Design review of a nanobody against CheW

The target was the chemotaxis protein CheW from Opitutae.

Target sequence: MSSQISQSGDTDSSPSIAGKFLTFLLGSESYGIEVPSIREIIRMQQITPVPKMPEHVRGVINLRGKVIPVIDLRIKLDLPSAEATDKTCVIVLDIKSESNESALLGIVVDAVEEVLNIESDQIEPSPTHLWRKLR

Starting nanobody, numbered sequentially rather than by an antibody scheme: EVQLVESGGGLVQPGGSLRLSCTASGMSFFILAMGWYRQAPGNQRELAATINGAGKKYYADSVKGRFTISRDKNTVYLQMNSLKPEDTAVYYCHLNPILGGSDVEDYWGQGTQVTVSS

Folding the sequences together gives this model.
Amino acid sequence: MSSQISQSGDTDSSPSIAGKFLTFLLGSESYGIEVPSIREIIRMQQITPVPKMPEHVRGVINLRGKVIPVIDLRIKLDLPSAEATDKTCVIVLDIKSESNESALLGIVVDAVEEVLNIESDQIEPSPTHLWRKLR
Amino acid sequence: EVQLVESGGGLVQPGGSLRLSCTASGMSFFILAMGWYRQAPGNQRELAATINGAGKKYYADSVKGRFTISRDKNTVYLQMNSLKPEDTAVYYCHLNPILGGSDVEDYWGQGTQVTVSS
């Protein structure tokens, strides 16, 4: 299927690069997030629970004075829960709204792997578009 | 500021062993992967071994079975056994970080010489 970028040589039939991704693990499965969406990665720290939040919302952390919500991606994706290890991390994402403001969101993952260039055939399409399962 | 302290190089006879180490400090960011590249005179720098944040290890075909990479927190080690004259090179510690904002920068050590010679 041809690309919609018609002004710049978009009829290339070879596999395309989906982009530069940070890969990470949830259980035994690899996922990726586009690098421009990532503000930083921090080690697992104490998360302050917040009442009346969806189950996948673990609570909040304080990152240099900012209160950042943290979700457990395993719960969000209905994966088995696991205890934190020395590899457990929080990926802080910078999420842009349509009109104005960026917001920070932390996701808990089992391990981060590395930054890779990923081809479009190595990654599952995702309706959410924040994190994508790797094949 | 990021600092990489490499050690363990030197002169060794063929068949000998060396253990390189590299300690990273001064980061305000998380280190994803660490590894070793090497460069012989007149050649391009090439990967020797890398270990990622999940502990997965990768080796160049030329060193598989002879080199072993391992990592403890921010220190990476390369155990080099059965060394050959072809392994003579400057070995550079390498970090694959993830940075805040939009920047992705690789960090390199100053290099340590490994010479395998009779």
């Amino acid at each position: 299927m041809s690309s919609q970028i018609s002004q710049s040589g978009d009829t290339d039939s070879s596999p395309s690069i989906a982009g530069k991704f940070l890969t990470f693990l949830l259980g035994s499965e690899s996922y990726g997030i586009e690098v421009p969406s990532i503000r930083e990665i921090i080690r697992m720290q104490q998360i302050t629970p917040v009442p009346k939040m969806p189950e996948h919302v673990r609570g909040v952390i304080n990152l240099r004075g900012k209160v950042i919500p943290v979700i457990d991606l395993r719960i969000k994706l209905d994966l088995p829960s696991a205890e934190a290890t020395d590899k457990t991390c929080v990926i802080v994402l910078d999420i842009k709204s349509e009109s104005n403001e960026s917001a920070l969101l932390g996701i808990v993952v089992d391990a981060v792997e590395e930054v890779l260039n990923i081809e479009s055939d190595q990654i599952e399409p995702s309706p959410t578009h924040l994190w994508r399962k790797l094949r | 500021e990021v600092q990489l302290v490499e050690s363990g190089g030197g002169l060794v006879q063929p068949g000998g062993s060396l253990r390189l180490s590299c300690t990273a400090s001064g980061m305000s960011f998380f280190i994803l992967a660490m590894g070793w590249y090497r460069q012989a005179p007149g050649n391009q720098r090439e990967l020797a071994a890398t270990i990622n944040g999940a502990g997965k290890k990768y080796y160049a075909d030329s060193v598989k079975g002879r080199f072993t990479i391992s990592r403890d927190k921010n220190t990476v080690y390369l155990q080099m056994n059965s060394l050959k004259p072809e392994d003579t090179a400057v070995y550079y510690c390498h970090l694959n970080p993830i940075l805040g904002g939009s920047d992705v920068e690789d960090y390199w050590g100053q290099g340590t010489q490994v010479t395998v010679s009779s």

All structures and outcomes here were predicted rather than measured, and real binding may differ.

In the first round, grafting N52R+G53N onto the starting design greatly loosened its predicted grip on the target. In CDR2, N52 had rested against target E113 and E114 and hydrogen-bonded to the latter, while G53 shared a backbone hydrogen bond with E113. The variant could not be placed reliably. Arginine might seem a good partner for glutamates, but the larger side chains may have crowded this close approach. The starting design remained the incumbent.

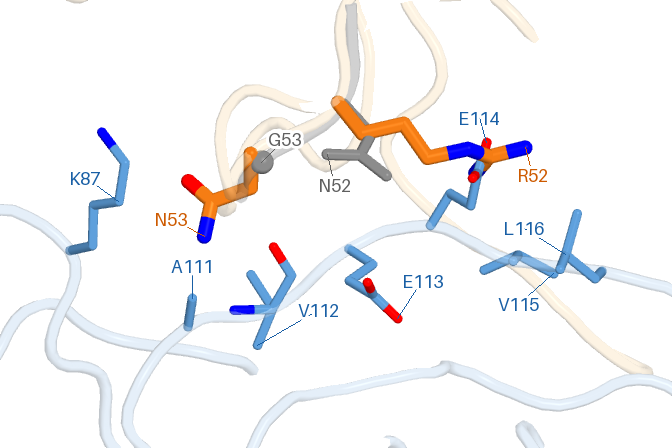
N52R+G53N overlaid on the earlier pose near target E113 and E114, with old side chains gray, new ones orange and target residues blue. These views use one predicted model apiece and draw its polar contacts as dashes; the text follows the consensus of the predictions, so the two can differ.

The L32A+Y58H variant was predicted to bind far worse. L32 in CDR1 had nestled against target L22, V112 and E114, whereas Y58 in CDR2 only grazed E114. No dependable binding arrangement emerged. Losing the leucine's nonpolar bulk was a plausible cause, although neither swap was tested alone.

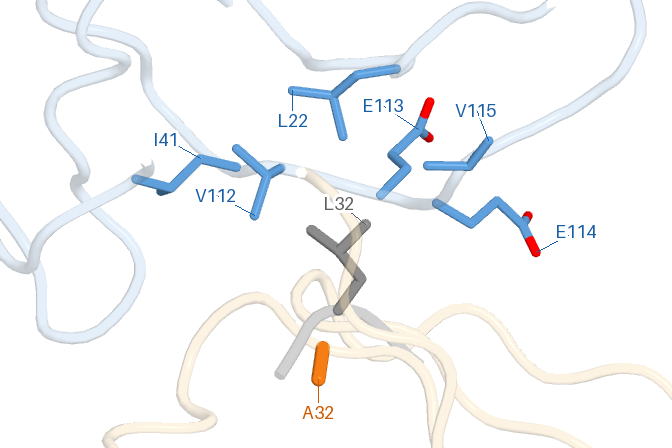
L32A overlaid on the earlier pose beside target L22, V112 and E114.

Introduced into the incumbent, L32K+G100E impaired modelled binding. K32 kept none of the leucine's contacts, and E100 in CDR3 found no stable partner, although the glycine had brushed the positively charged target R39. Binder F30 also exchanged target V112 for I42. A charged lysine may have been a poor fit for the partly hydrophobic patch that leucine had covered.

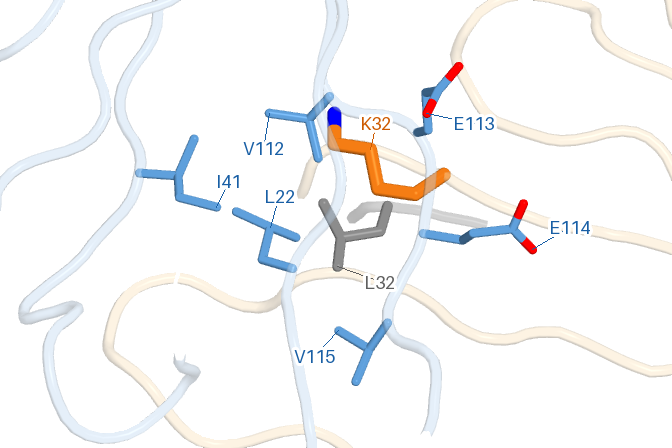
L32K with target L22, V112 and E114.

In the G53Y+G55Y variant, the computed association with the target was far weaker than in the incumbent. Both glycines sat in CDR2, with G53 bonded to the backbone of target E113 and G55 just reaching target K87. The model found no convincing pose for the variant. Two aromatic rings may have needed more room, or less backbone bending, than this turn allowed.

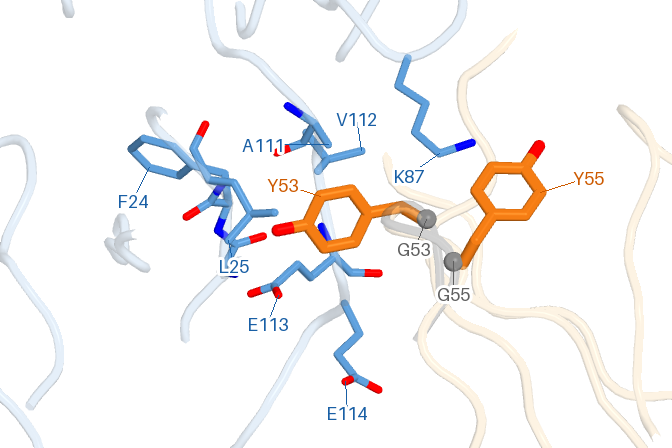
G53Y+G55Y overlaid on the earlier pose near target K87 and E113.

L32N+I98V left the binder holding the target much less tightly, according to the prediction. Besides replacing the leucine next to target L22 and V112 with a polar residue, it shortened I98 in CDR3, which had lain against target V35 and I41. The variant's placement was uncertain, perhaps because two hydrophobic contacts were eroded at once.

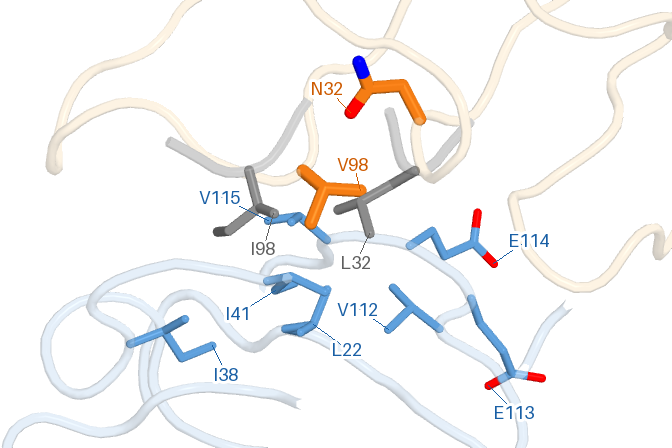
L32N+I98V among target L22, I38, I41 and V112.

For N96K+G101I, expected affinity fell relative to the incumbent. Both CDR3 residues had hydrogen-bonded to the target's main chain, N96 at V115 and G101, through its own backbone, at R39. With no trustworthy pose for the variant, it could only be inferred that the bulkier replacements disturbed those bonds.

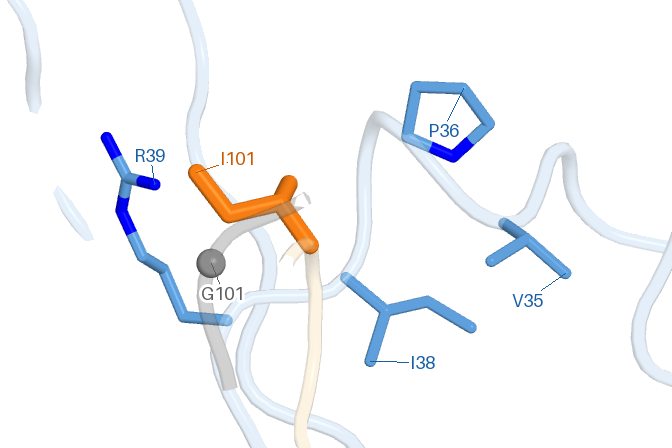
G101I near target V35, I38 and R39.

Grafting A54V+V104W onto the incumbent loosened its modelled grip. A54 in CDR2 had touched target L25 and formed a backbone hydrogen bond with target V112, while V104 in CDR3 skimmed target V35. The new contacts could not be established. Either a branched side chain beside the backbone pairing or the large tryptophan could have spoiled the fit.

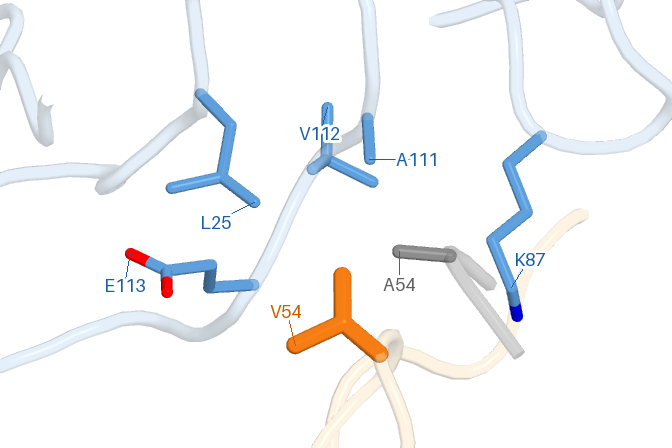
A54V beside target L25 and V112.

The G100S+V104P variant was predicted to bind about as well as the incumbent. Both CDR3 positions had been marginal to the interface. Now S100 hydrogen-bonded to the backbone of target R39, and P104 leaned on target V115. These added contacts brought no evident benefit, so the starting design was still retained.

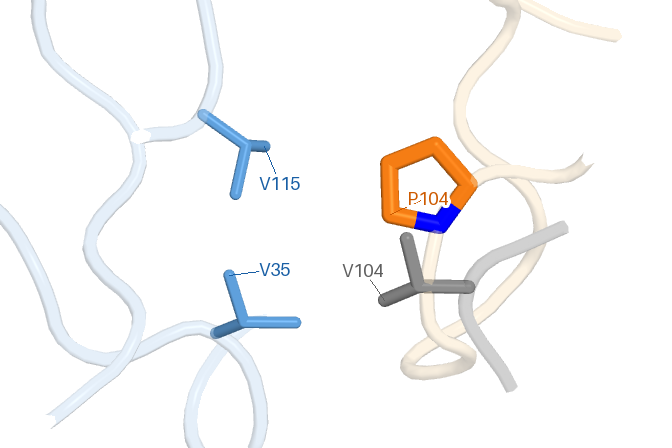
V104P with target V35 and V115.

Swapped into the incumbent, A33S+G100T boosted predicted binding, and both swaps were carried forward. T100 settled against target R39, which glycine had only brushed, although binder G101 lost its backbone bond to that residue. In CDR1, A33 had lightly touched target E113 and E114, and S33 made no lasting contact. Threonine's extra surface against the long arginine side chain may have helped, but its share was not isolated.

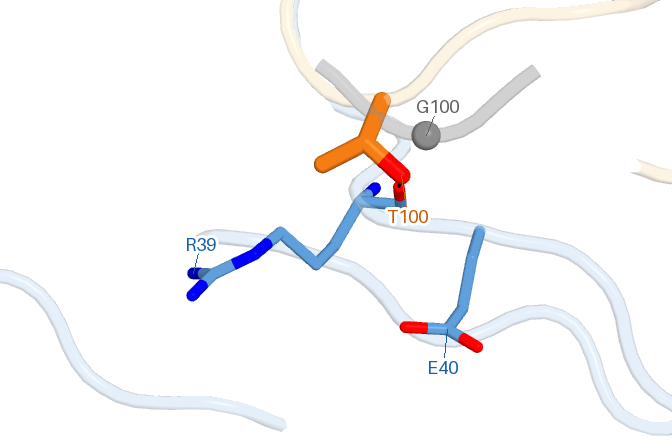
G100T beside target R39 and E40.

In the I98L+S102G variant, the computed association was stronger, making it the new incumbent. I98 had by then been contacting target I38 and I41, and L98 kept only I41. S102 had grazed target V35, while G102 also came near I38 and R39. Binder L32 lost its contact with target V112. The contacts did not explain the gain, though a more pliable CDR3 may have contributed.

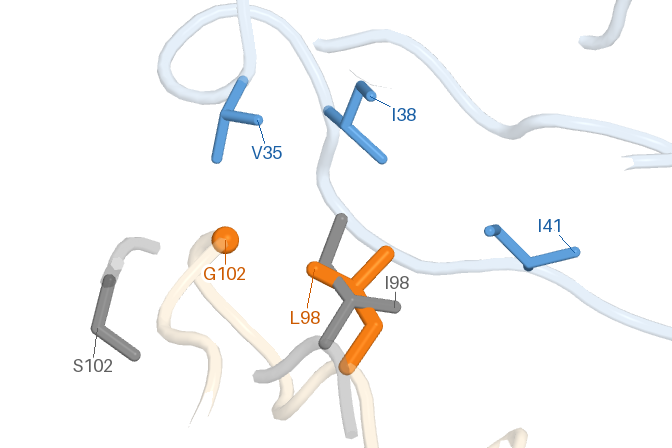
I98L+S102G with target V35, I38 and I41.

By the model's estimate, S33D+L98P left the binder holding on much less tightly. S33 had been close to target E113 and E114, and L98 had covered target I41. No reliable pose was found. Aspartate probably faced repulsion from the glutamates, and proline could have both reduced the hydrophobic contact and distorted CDR3.

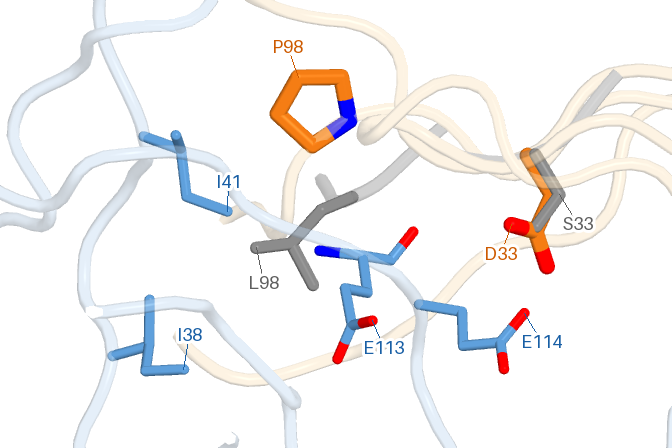
S33D+L98P near target I41, E113 and E114.

For N52H+T100D, expected affinity stayed about level. H52 still lay against target E114 but lacked the asparagine's hydrogen bond and its contact with E113. D100 made a salt bridge and a backbone hydrogen bond with target R39, which T100 by then only skimmed. The pose shifted too: binder F30 gained a backbone bond to target I41, binder L32 moved from target V115 to V112, and binder L98 from target I41 to L22. Gains and losses apparently cancelled, and the incumbent stayed.

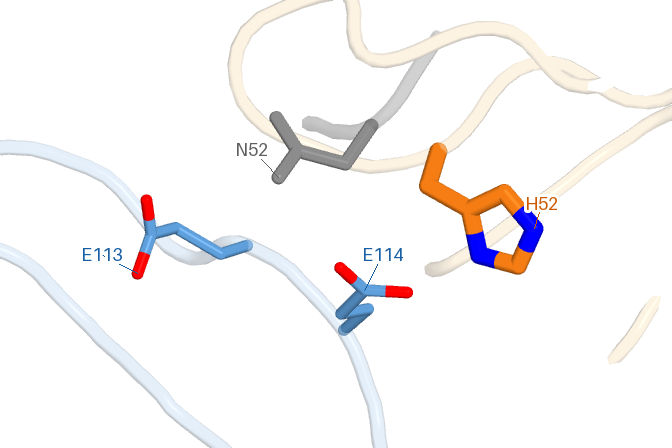
N52H beside target E113 and E114.

Grafting S33K+P97A onto the incumbent improved its predicted grip, and the pair was kept. Where serine had hardly reached the glutamates, K33 formed a salt bridge with target E114. CDR3 position 97 had no persistent target contact before or after. Binder L98 added a contact with target E40, while framework R71 came close to target R43, a potentially repulsive pairing. The salt bridge was the likeliest source of the gain, though removing proline may also have relaxed the loop.

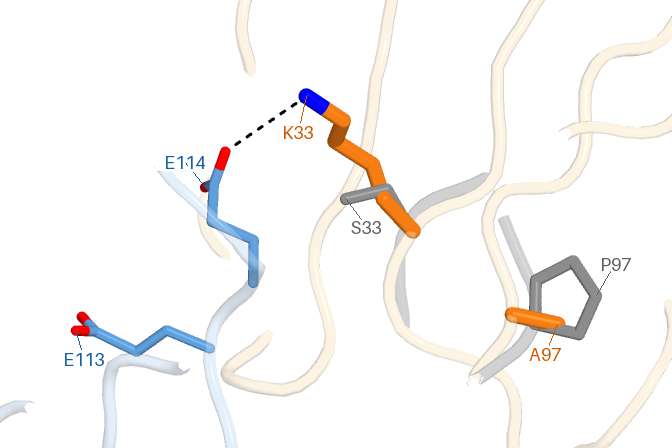
S33K+P97A with target E113 and E114.

The F30I+G101S variant was predicted to bind far worse. F30 in CDR1 had sat among target I41, R43, C89 and V112, and G101 had regained its backbone bond to target R39. The variant had no credible placement. Isoleucine may have failed to fill the ring's space, or serine may have restricted a bend that glycine permitted.

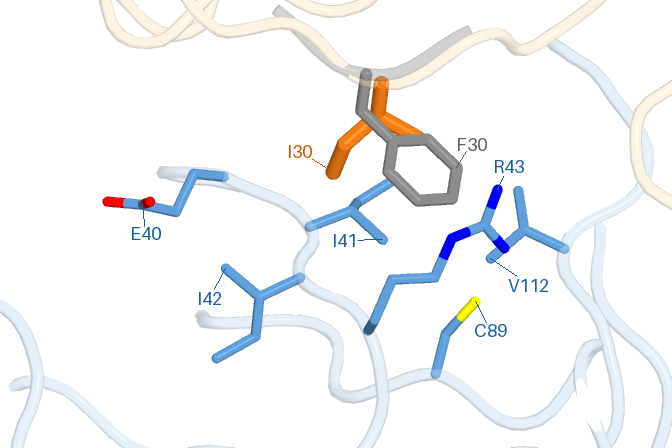
F30I overlaid on the earlier pose among target I41, R43, C89 and V112.

Swapped into the incumbent, I31S+G53A did not appreciably alter modelled binding and was not adopted. CDR1 position 31 made no sustained target contact with either residue. A53 preserved the backbone bond to target E113 and added contact with target V112, suggesting that there was room for a methyl group.

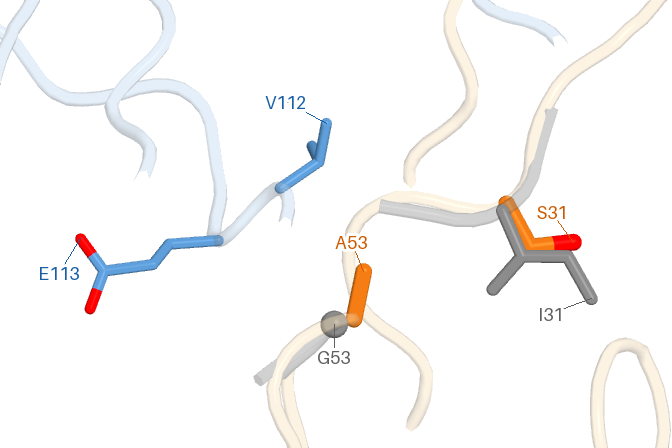
I31S+G53A near target V112 and E113.

The best design overall came from round thirteen. It carried A33K+P97A+I98L+G100T+S102G relative to the start and was predicted to bind far better, with a confidently modelled interface.

Final sequence: EVQLVESGGGLVQPGGSLRLSCTASGMSFFILKMGWYRQAPGNQRELAATINGAGKKYYADSVKGRFTISRDKNTVYLQMNSLKPEDTAVYYCHLNALLTGGDVEDYWGQGTQVTVSS

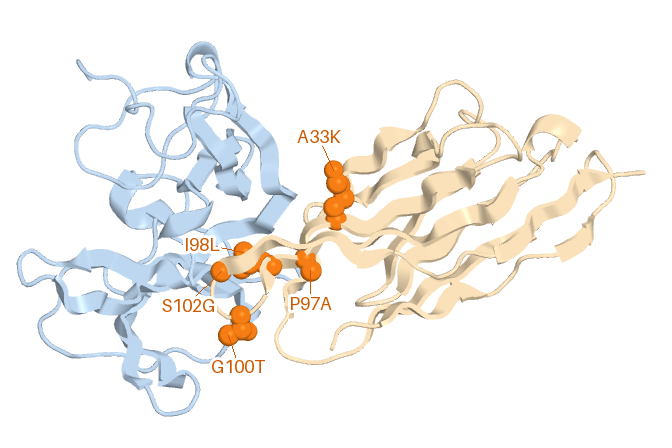
The final complex, with the target pale blue, the binder pale orange and side chains that differ from the start as orange spheres.

The predictions favored a binder that combined hydrophobic contact with backbone pairing along the target's strands. Aromatic F30 occupied the patch around target I41, C89 and V112, and aliphatic L98 lay against target E40 and I41. In CDR2, N52 hydrogen-bonded to target E114, with histidine tolerated in one pairing, while small residues at 53 and 54 bonded to the backbone of target E113 and V112. In CDR3, glycines at 101 and 102 paired with the backbone of target R39, and V104 covered target V115. A positive side chain at binder position 33 appeared to suit target E114.

The predictions disfavored variants with bulky residues in the CDR2 turn, aspartate at 33, proline at 98, or replacements for F30 and G101. Every variant that replaced L32 with a small or polar residue also fared worse, although that leucine was no longer a main contact in the final model. Because all swaps came in pairs, these preferences for individual positions remained inferences.